A leucine ends the chain of the target, a DUF493 domain-containing protein from unclassified Candidatus Omnitrophota, offering a binder both a nonpolar side chain and terminal backbone oxygens. The binder here is a nanobody.

Target sequence: MSERLPSVPKLQFPIICHYRIIAVNRNEISVDIESVLKKFEVKTKLQDGNKSNKSNYLSFGVDINVKSKEEMCKVNSDLLNVEGVKMVL

Starting nanobody: QVQLAESGGGLVQAGGSLRLSCAASGRTDSLNGMGWFRQAPGKERDFVAGIRVPDDLTYYADSVKGRFTITRDNYKNTLYLQMDSLKPEDTAVYYCKGRVVEGDGSYSEHVWGQGTLVTVSS

Computed backbone of the complex, before any changes:
């Protein structure tokens, strides 16, 4: 019954976060995402698992070495602010 | 920690139906979103369907829209994928992915399940 984390987990930054970004398939979507990612320490290049232009959504994978709780929050908000990004998983 | 466990995969005839389940355990009250992905042999892992929390907005790849339905049961912390009108092209290992976010949005944990195989025979 008890929730496991009443206070801060002992997050050991830096931590590698494995993001999956779901975005509308539009021109420049990958460029706009990469522009946001330049602000962070990306560990893998942005991978589009489906390079076809036929899908309504694209799924991008990226690993980011996140250095703080503040940066973790900023990664999420900055990605969601890109026009066409619908989910960050 | 969050753990995801998929189930419900199997062999089914074309035109048939399957329902996949993804049971989430651990810190599920902070789960921000969940989705289904699939990987056919020799292919990359493709997006199938996703559901955002708390507004439950859903997104579907065009290849499955109208045939697949993603739903979530908050009481059971379980994600479902109802797959109808299955085609041989739907054959793949299906993976569940989730994201945990702290209440203030400062923590994120990205979790994949182990996968469940769906085989659609013609």
């Amino acid at each position: 019954m008890s929730e496991r984390l009443p206070s801060v987990p002992k997050l050991q930054f830096p931590i590698i976060c494995h993001y999956r970004i779901i975005a509308v398939n539009r021109n420049e979507i990958s460029v706009d995402i990469e522009s946001v990612l330049k602000k962070f320490e990306v560990k893998t290049k942005l991978q589009d698992g489906n390079k076809s232009n036929k899908s309504n959504y694209l799924s991008f994978g990226v690993d980011i070495n996140v250095k703080s709780k503040e940066e973790m929050c900023k990664v999420n908000s900055d990605l969601l602010n890109v026009e066409g990004v619908k989910m960050v998983l | 920690q969050v753990q995801l466990a998929e189930s419900g995969g199997g062999l089914v005839q074309a035109g048939g139906s399957l329902r996949l389940s993804c049971a989430a355990s651990g810190r599920t009250d902070s789960l921000n979103g969940m989705g289904w992905f699939r990987q056919a042999p020799g292919k990359e892992r493709d997006f199938v369907a996703g559901i955002r929390v708390p507004d439950d907005l859903t997104y579907y790849a065009d290849s499955v829209k109208g045939r697949f339905t993603i739903t979530r049961d908050n009481y059971k912390n379980t994600l479902y994928l109802q797959m109808d009108s299955l085609k041989p092209e739907d054959t793949a290992v299906y993976y569940c992915k989730g994201r945990v976010v702290e209440g203030d949005g400062s923590y994120s944990e990205h979790v994949w399940g182990q996968g469940t195989l769906v085989t659609v025979s013609s």

Nothing is measured in a lab: the structures are computed, and each effect is judged from the predicted interface. Numbering is sequential along each chain, with no antibody scheme.

At the start, nanobody F37 and F47 cover target I22 and its neighbours, CDR2 meets target K86 and M87, and CDR3 gathers around that last leucine, L89. Each step changes the parent sequence, meaning the best nanobody so far.

Q: What does Y107G, in CDR3, do?

A: Predicted binding is reduced. The tyrosine rests against target L11, and with glycine the nanobody cannot be placed reliably. Lost side-chain contact or a floppier loop could be responsible. Y107 stays.

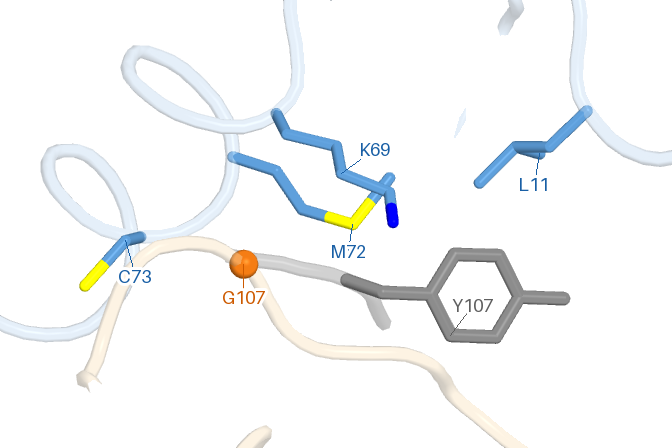
Y107G near target L11, K69, M72 and C73, with the old side chain gray, the new orange and target residues blue. These views use one predicted model apiece and draw its polar contacts as dashes; the text counts only contacts that most of the models share.

Q: How does G33N/Y107V/H110F, spanning CDR1 and CDR3, compare?

A: It scores above the parent sequence and replaces it. Where G33 only grazes target L89, N33 lies against target M87 and hydrogen-bonds to the backbone of target V88. Position 107 moves from target L11 to M72. F110 gives up the histidine's hydrogen bond to target L89, but keeps contact with target Y19 and L89 and adds C17. Fuller packing is a plausible cause, though no single change can take the credit.

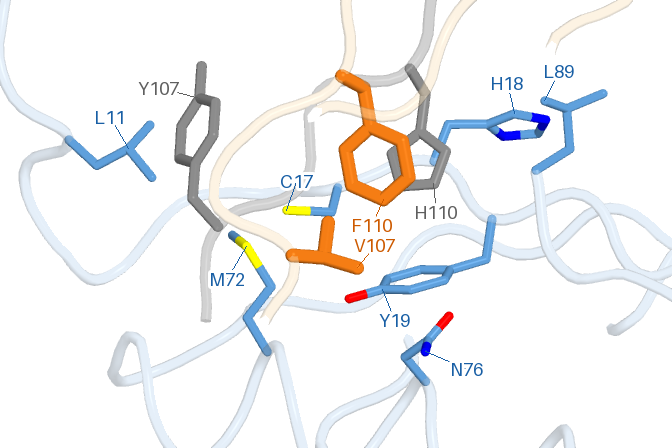
H110F and Y107V with target L11, C17, H18, Y19, M72, N76 and L89.

Q: What follows when V107E puts a charge in CDR3?

A: Predicted binding is essentially unchanged, and V107 is retained. Valine touches target M72, whereas glutamate finds no lasting partner, and contacts elsewhere with target S55, S59 and L89 also lapse. The contacts do not explain why these losses are tolerated.

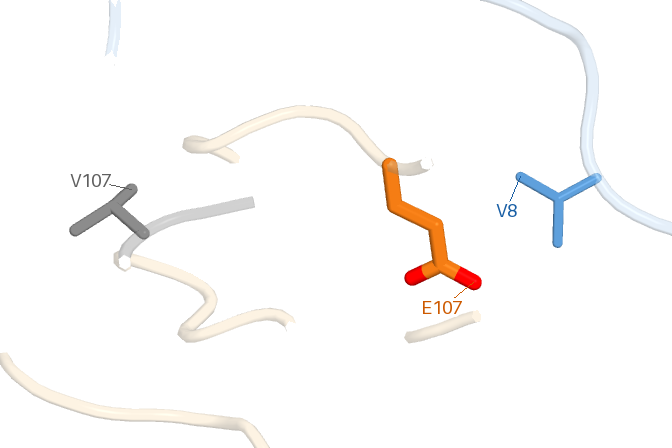
V107E near target V8, with the old binder laid onto the new pose.

Q: And S106D, one position earlier?

A: The modelled interaction stays about level, so the change is not kept. Serine and aspartate both lie against target C73, suggesting that this spot accepts either small polar residue.

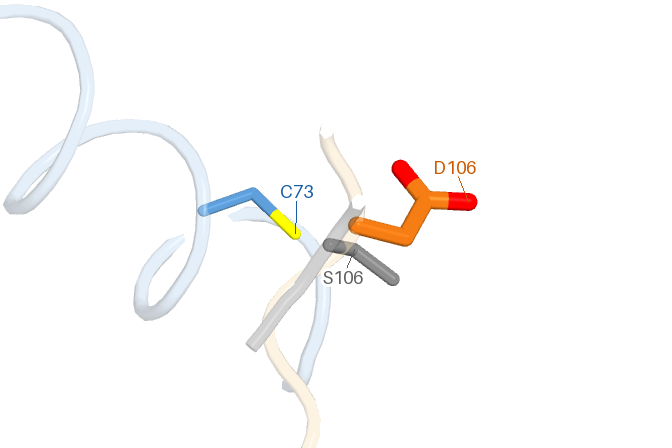
S106D beside target C73.

Q: What is the effect of K97F, at the base of CDR3?

A: It is predicted to impair binding severely and is discarded. The lysine lies along target L89 and hydrogen-bonds to the backbones of target H18 and L89; the variant has no dependable docked position. A ring cannot donate those bonds, and lysine's positive charge probably also suits the end of the target chain.

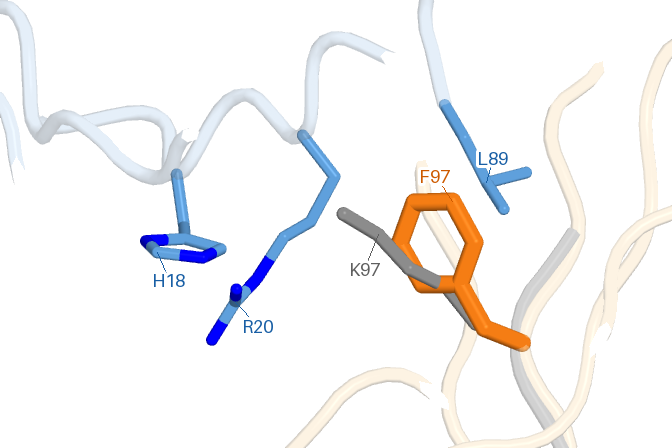
K97F laid onto the earlier pose, with target H18, R20 and L89.

Q: How does the CDR3 combination S106T/S108K/F110G fare?

A: It scores below the parent sequence, which stands. Position 106 trades target C73 for K69, and position 108 still only brushes target L11 and M72. Glycine at 110 loses the ring's contacts with target C17, Y19 and L89. That is the likeliest cost, although this step does not isolate it.

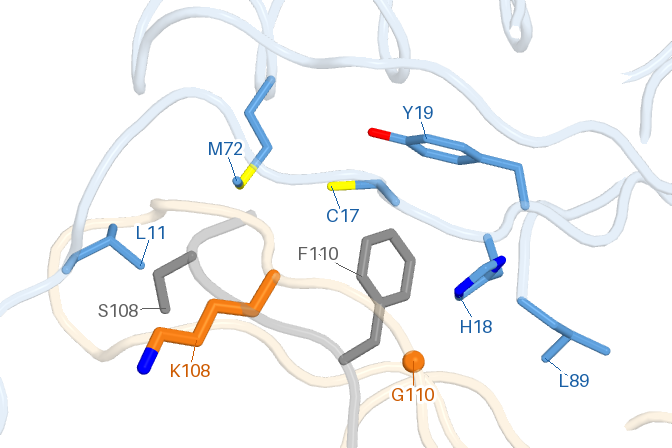
F110G and S108K with target L11, C17, H18, Y19, M72 and L89.

Q: What happens with N33F, in CDR1?

A: The modelled interaction gets much weaker, and N33 stays. Asparagine fits against target M87 while bonding to the backbone of target V88, but phenylalanine yields no convincing complex. The ring is probably too large for a space that accepts glycine or asparagine.

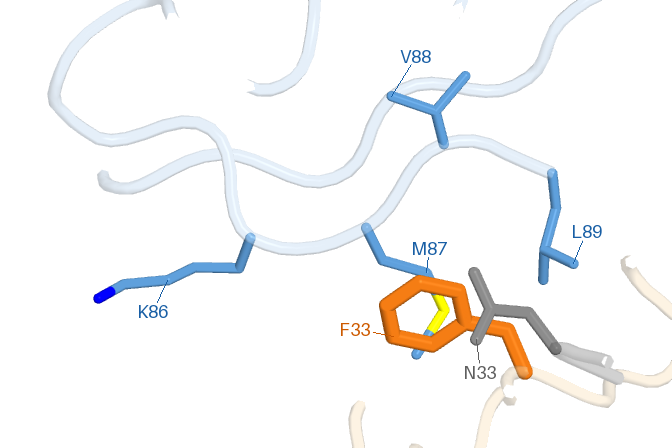
N33F beside target K86, M87, V88 and L89.

Q: What if two more changes in CDR1 and CDR2 join it, as N33F/G35R/R52Q?

A: Predicted binding is greatly reduced, and the set is dropped. In the parent sequence, G35 skims target L89, while R52 touches target M87 and hydrogen-bonds to the backbone of target K86. The variant has no reliable placement. Since N33F alone has a similar effect, the other changes cannot be judged.

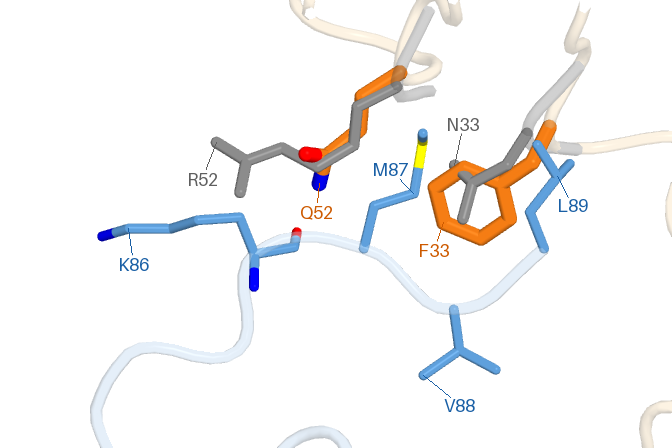
N33F and R52Q laid onto the earlier pose, with target K86, M87, V88 and L89.

Q: Where does N33V/I51F/S106W, with a change in each CDR, land?

A: It scores about level with the parent sequence and is not adopted. V33 loses the hydrogen bond to target V88 but touches target M87 and L89. Position 51 remains marginal to target M87, and W106 only grazes target C73. The nanobody shifts, losing some contacts while bringing its L57 against target Y57, K86 and M87, so gains may offset losses.

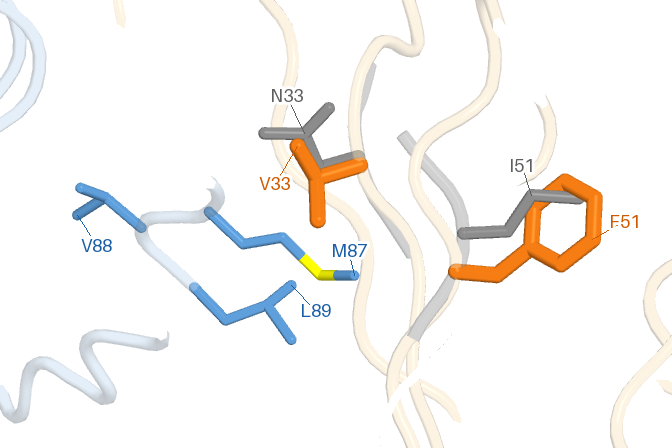
N33V and I51F near target M87, V88 and L89.

Q: What comes of K97G/R99F/S108I, all in CDR3?

A: It scores far below the parent sequence and is set aside. No trustworthy pose emerges. The changes remove K97's bonds to the target backbone and R99's to target N76 and V88, while S108 has little contact to lose. K97F makes the missing lysine a suspect, without proving it the cause.

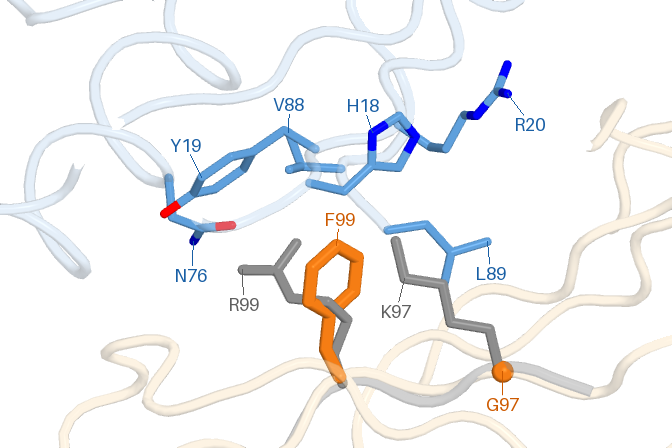
R99F and K97G laid onto the earlier pose, with target H18, Y19, R20, N76, V88 and L89.

Q: How does the design respond to D55G, in CDR2?

A: Predicted binding is reduced, so D55 remains. Neither residue holds a steady contact with the target, so contacts offer no explanation. An effect on loop shape is possible.

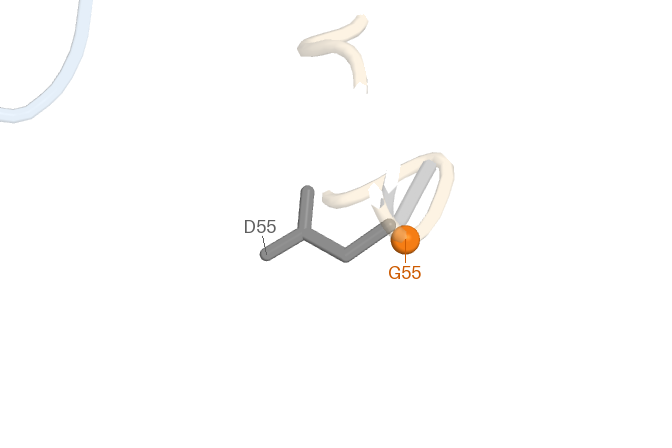
D55G, with no target residue close enough to draw.

Q: What does R99L do in CDR3?

A: The modelled interaction gets stronger, and L99 enters the parent sequence. Arginine hydrogen-bonds to target N76 and V88 and lies against target V88 and L89; leucine keeps only the L89 contact. Framework contacts with target S55 and S59 also go. The contacts alone do not explain the gain, but burying arginine's charge may cost more than its hydrogen bonds repay.

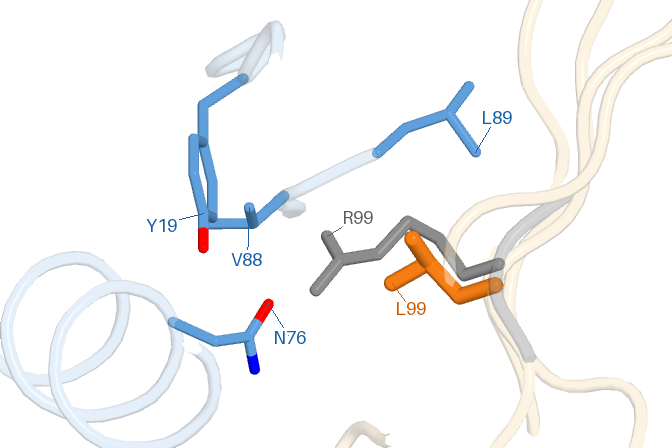
R99L with target Y19, N76, V88 and L89.

Q: What about F110L, near the end of CDR3?

A: It is predicted to impair binding greatly, and F110 is kept. The ring lies on target C17 and Y19, whereas leucine meets target M72 in a shifted pose. Being nonpolar is apparently not enough here, and the patch may need a broad, flat ring.

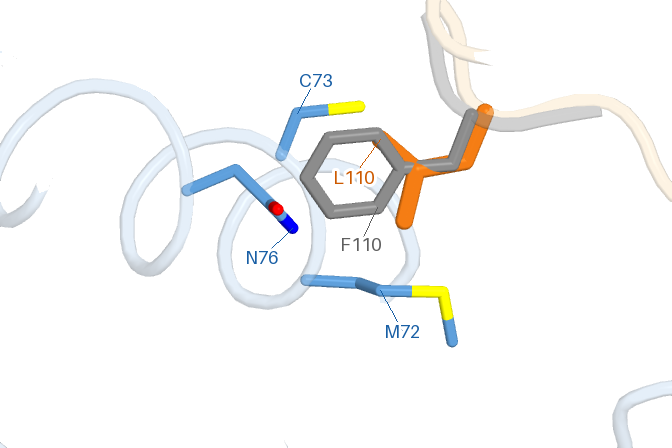
F110L near target M72, C73 and N76, with the old binder laid onto the new pose.

Q: How does E102Y, midway along CDR3, turn out?

A: The modelled interaction gets weaker, so E102 stays. Its salt bridge with target K69 gives way to a tyrosine contact with target P9. The pose moves, and CDR3 loses contacts with target C17, C73 and N76 while F110 gains target L89. The charge pair may help position the loop.

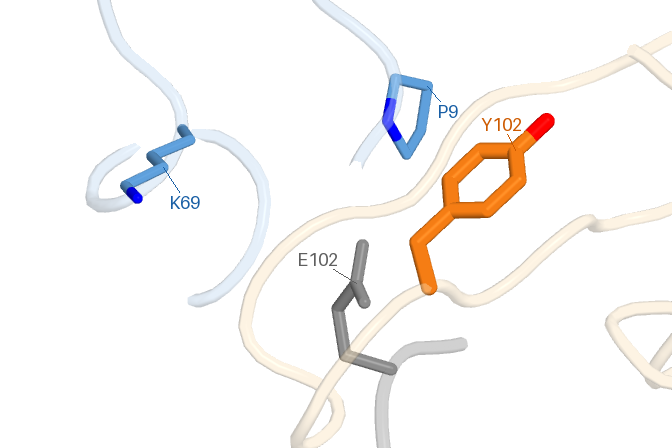
E102Y with target P9 and K69.

Q: What results from Y59Q, in CDR2?

A: Predicted binding is sharply reduced, and the change is rejected. Tyrosine spans target I22, Y57, K86 and M87, of which glutamine keeps only I22. The nanobody shifts and sheds other contacts, including D62's hydrogen bond to target S55. A slim polar side chain seems unable to cover the ring's surface.

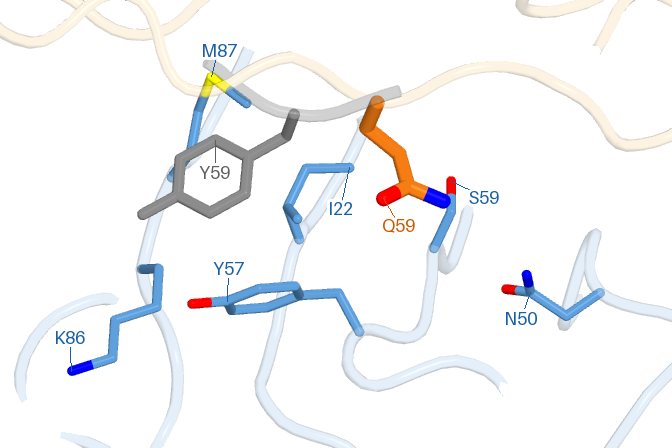
Y59Q with target I22, N50, Y57, S59, K86 and M87.

Q: How does V107L, in CDR3, compare?

A: Predicted binding is improved, and this becomes the parent sequence. Both residues touch target M72 and N76, so the differences lie elsewhere: F47 and F110 gain target L89 and E109 gains target L11, while S106 leaves target C73. The longer side chain may let the interface settle more snugly.

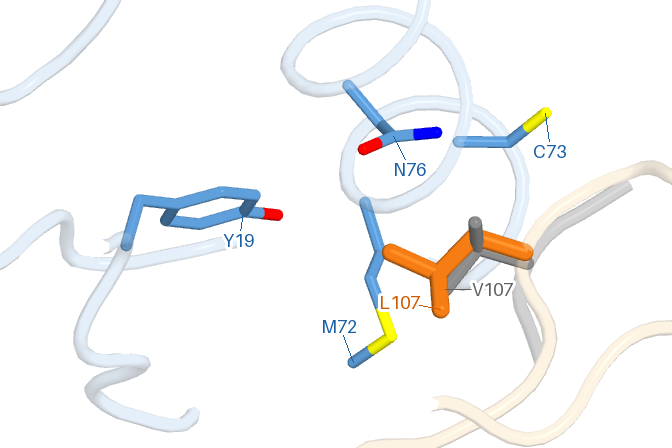
V107L with target Y19, M72, C73 and N76.

Q: What happens with L31I/L107E/S108A, across CDR1 and CDR3?

A: It scores far below the parent sequence and is not carried forward. Position 31 has no steady target partner either way, and position 108 remains peripheral. E107 leaves target M72 and N76 and merely grazes target K10, while F47 and L99 lose target L89 and F110 loses target C17. The glutamate is a plausible cause, but it comes with two other changes.

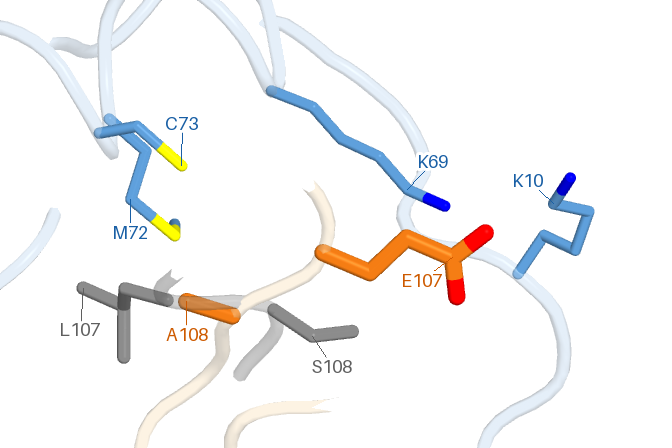
L107E and S108A near target K10, K69, M72 and C73, with the old binder laid onto the new pose.

Q: And L107E by itself?

A: The modelled interaction gets much weaker, so L107 stays. Glutamate gives up target M72 and N76 for a glancing touch on target C73, and contacts elsewhere with target L11, C17 and L89 lapse. This change alone could account for the previous result. Its cost contrasts with the neutral V107E, perhaps because the parent sequence, now carrying L99 and L107, has a closer nonpolar fit to lose.

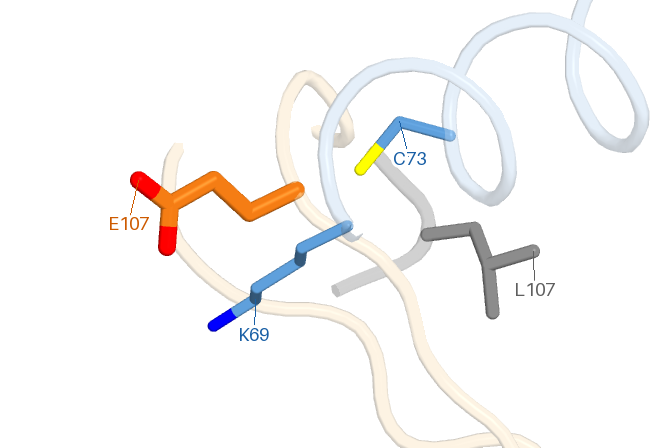
L107E near target K69 and C73, with the old binder laid onto the new pose.

The best design carries G33N/R99L/Y107L/H110F. It scores far above the starting nanobody, and its interface is predicted with confidence.

Final sequence: QVQLAESGGGLVQAGGSLRLSCAASGRTDSLNNMGWFRQAPGKERDFVAGIRVPDDLTYYADSVKGRFTITRDNYKNTLYLQMDSLKPEDTAVYYCKGLVVEGDGSLSEFVWGQGTLVTVSS

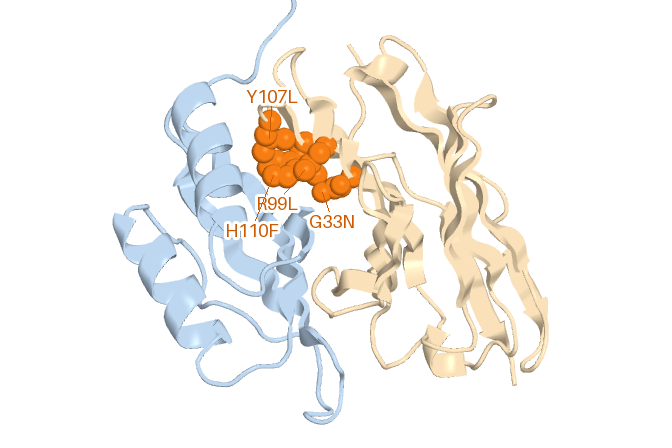
The final complex, with the target pale blue, the binder pale orange and side chains that differ from the start as orange spheres.

The predictions favor a binder that surrounds target L89 with nonpolar side chains, here F37, F47, L99 and F110, while offering hydrogen bonds to the nearby target backbone. Lysine at 97 is the best-supported donor. R52 and N33 also donate, although R52 is never changed alone and valine at 33 is tolerated in one combination.

Around this core, they favor aromatic rings at binder positions 59, across target I22, Y57, K86 and M87, and 110, against target C17 and Y19. They also favor leucine at 107, against target M72 and N76, and glutamate at 102, opposite target K69. They argue against a bulky ring at 33, replacing K97, removing the ring at 59 or 110, exchanging L107 for glutamate, and glycine at 107 or 55, even though binder D55 makes no steady contact with the target.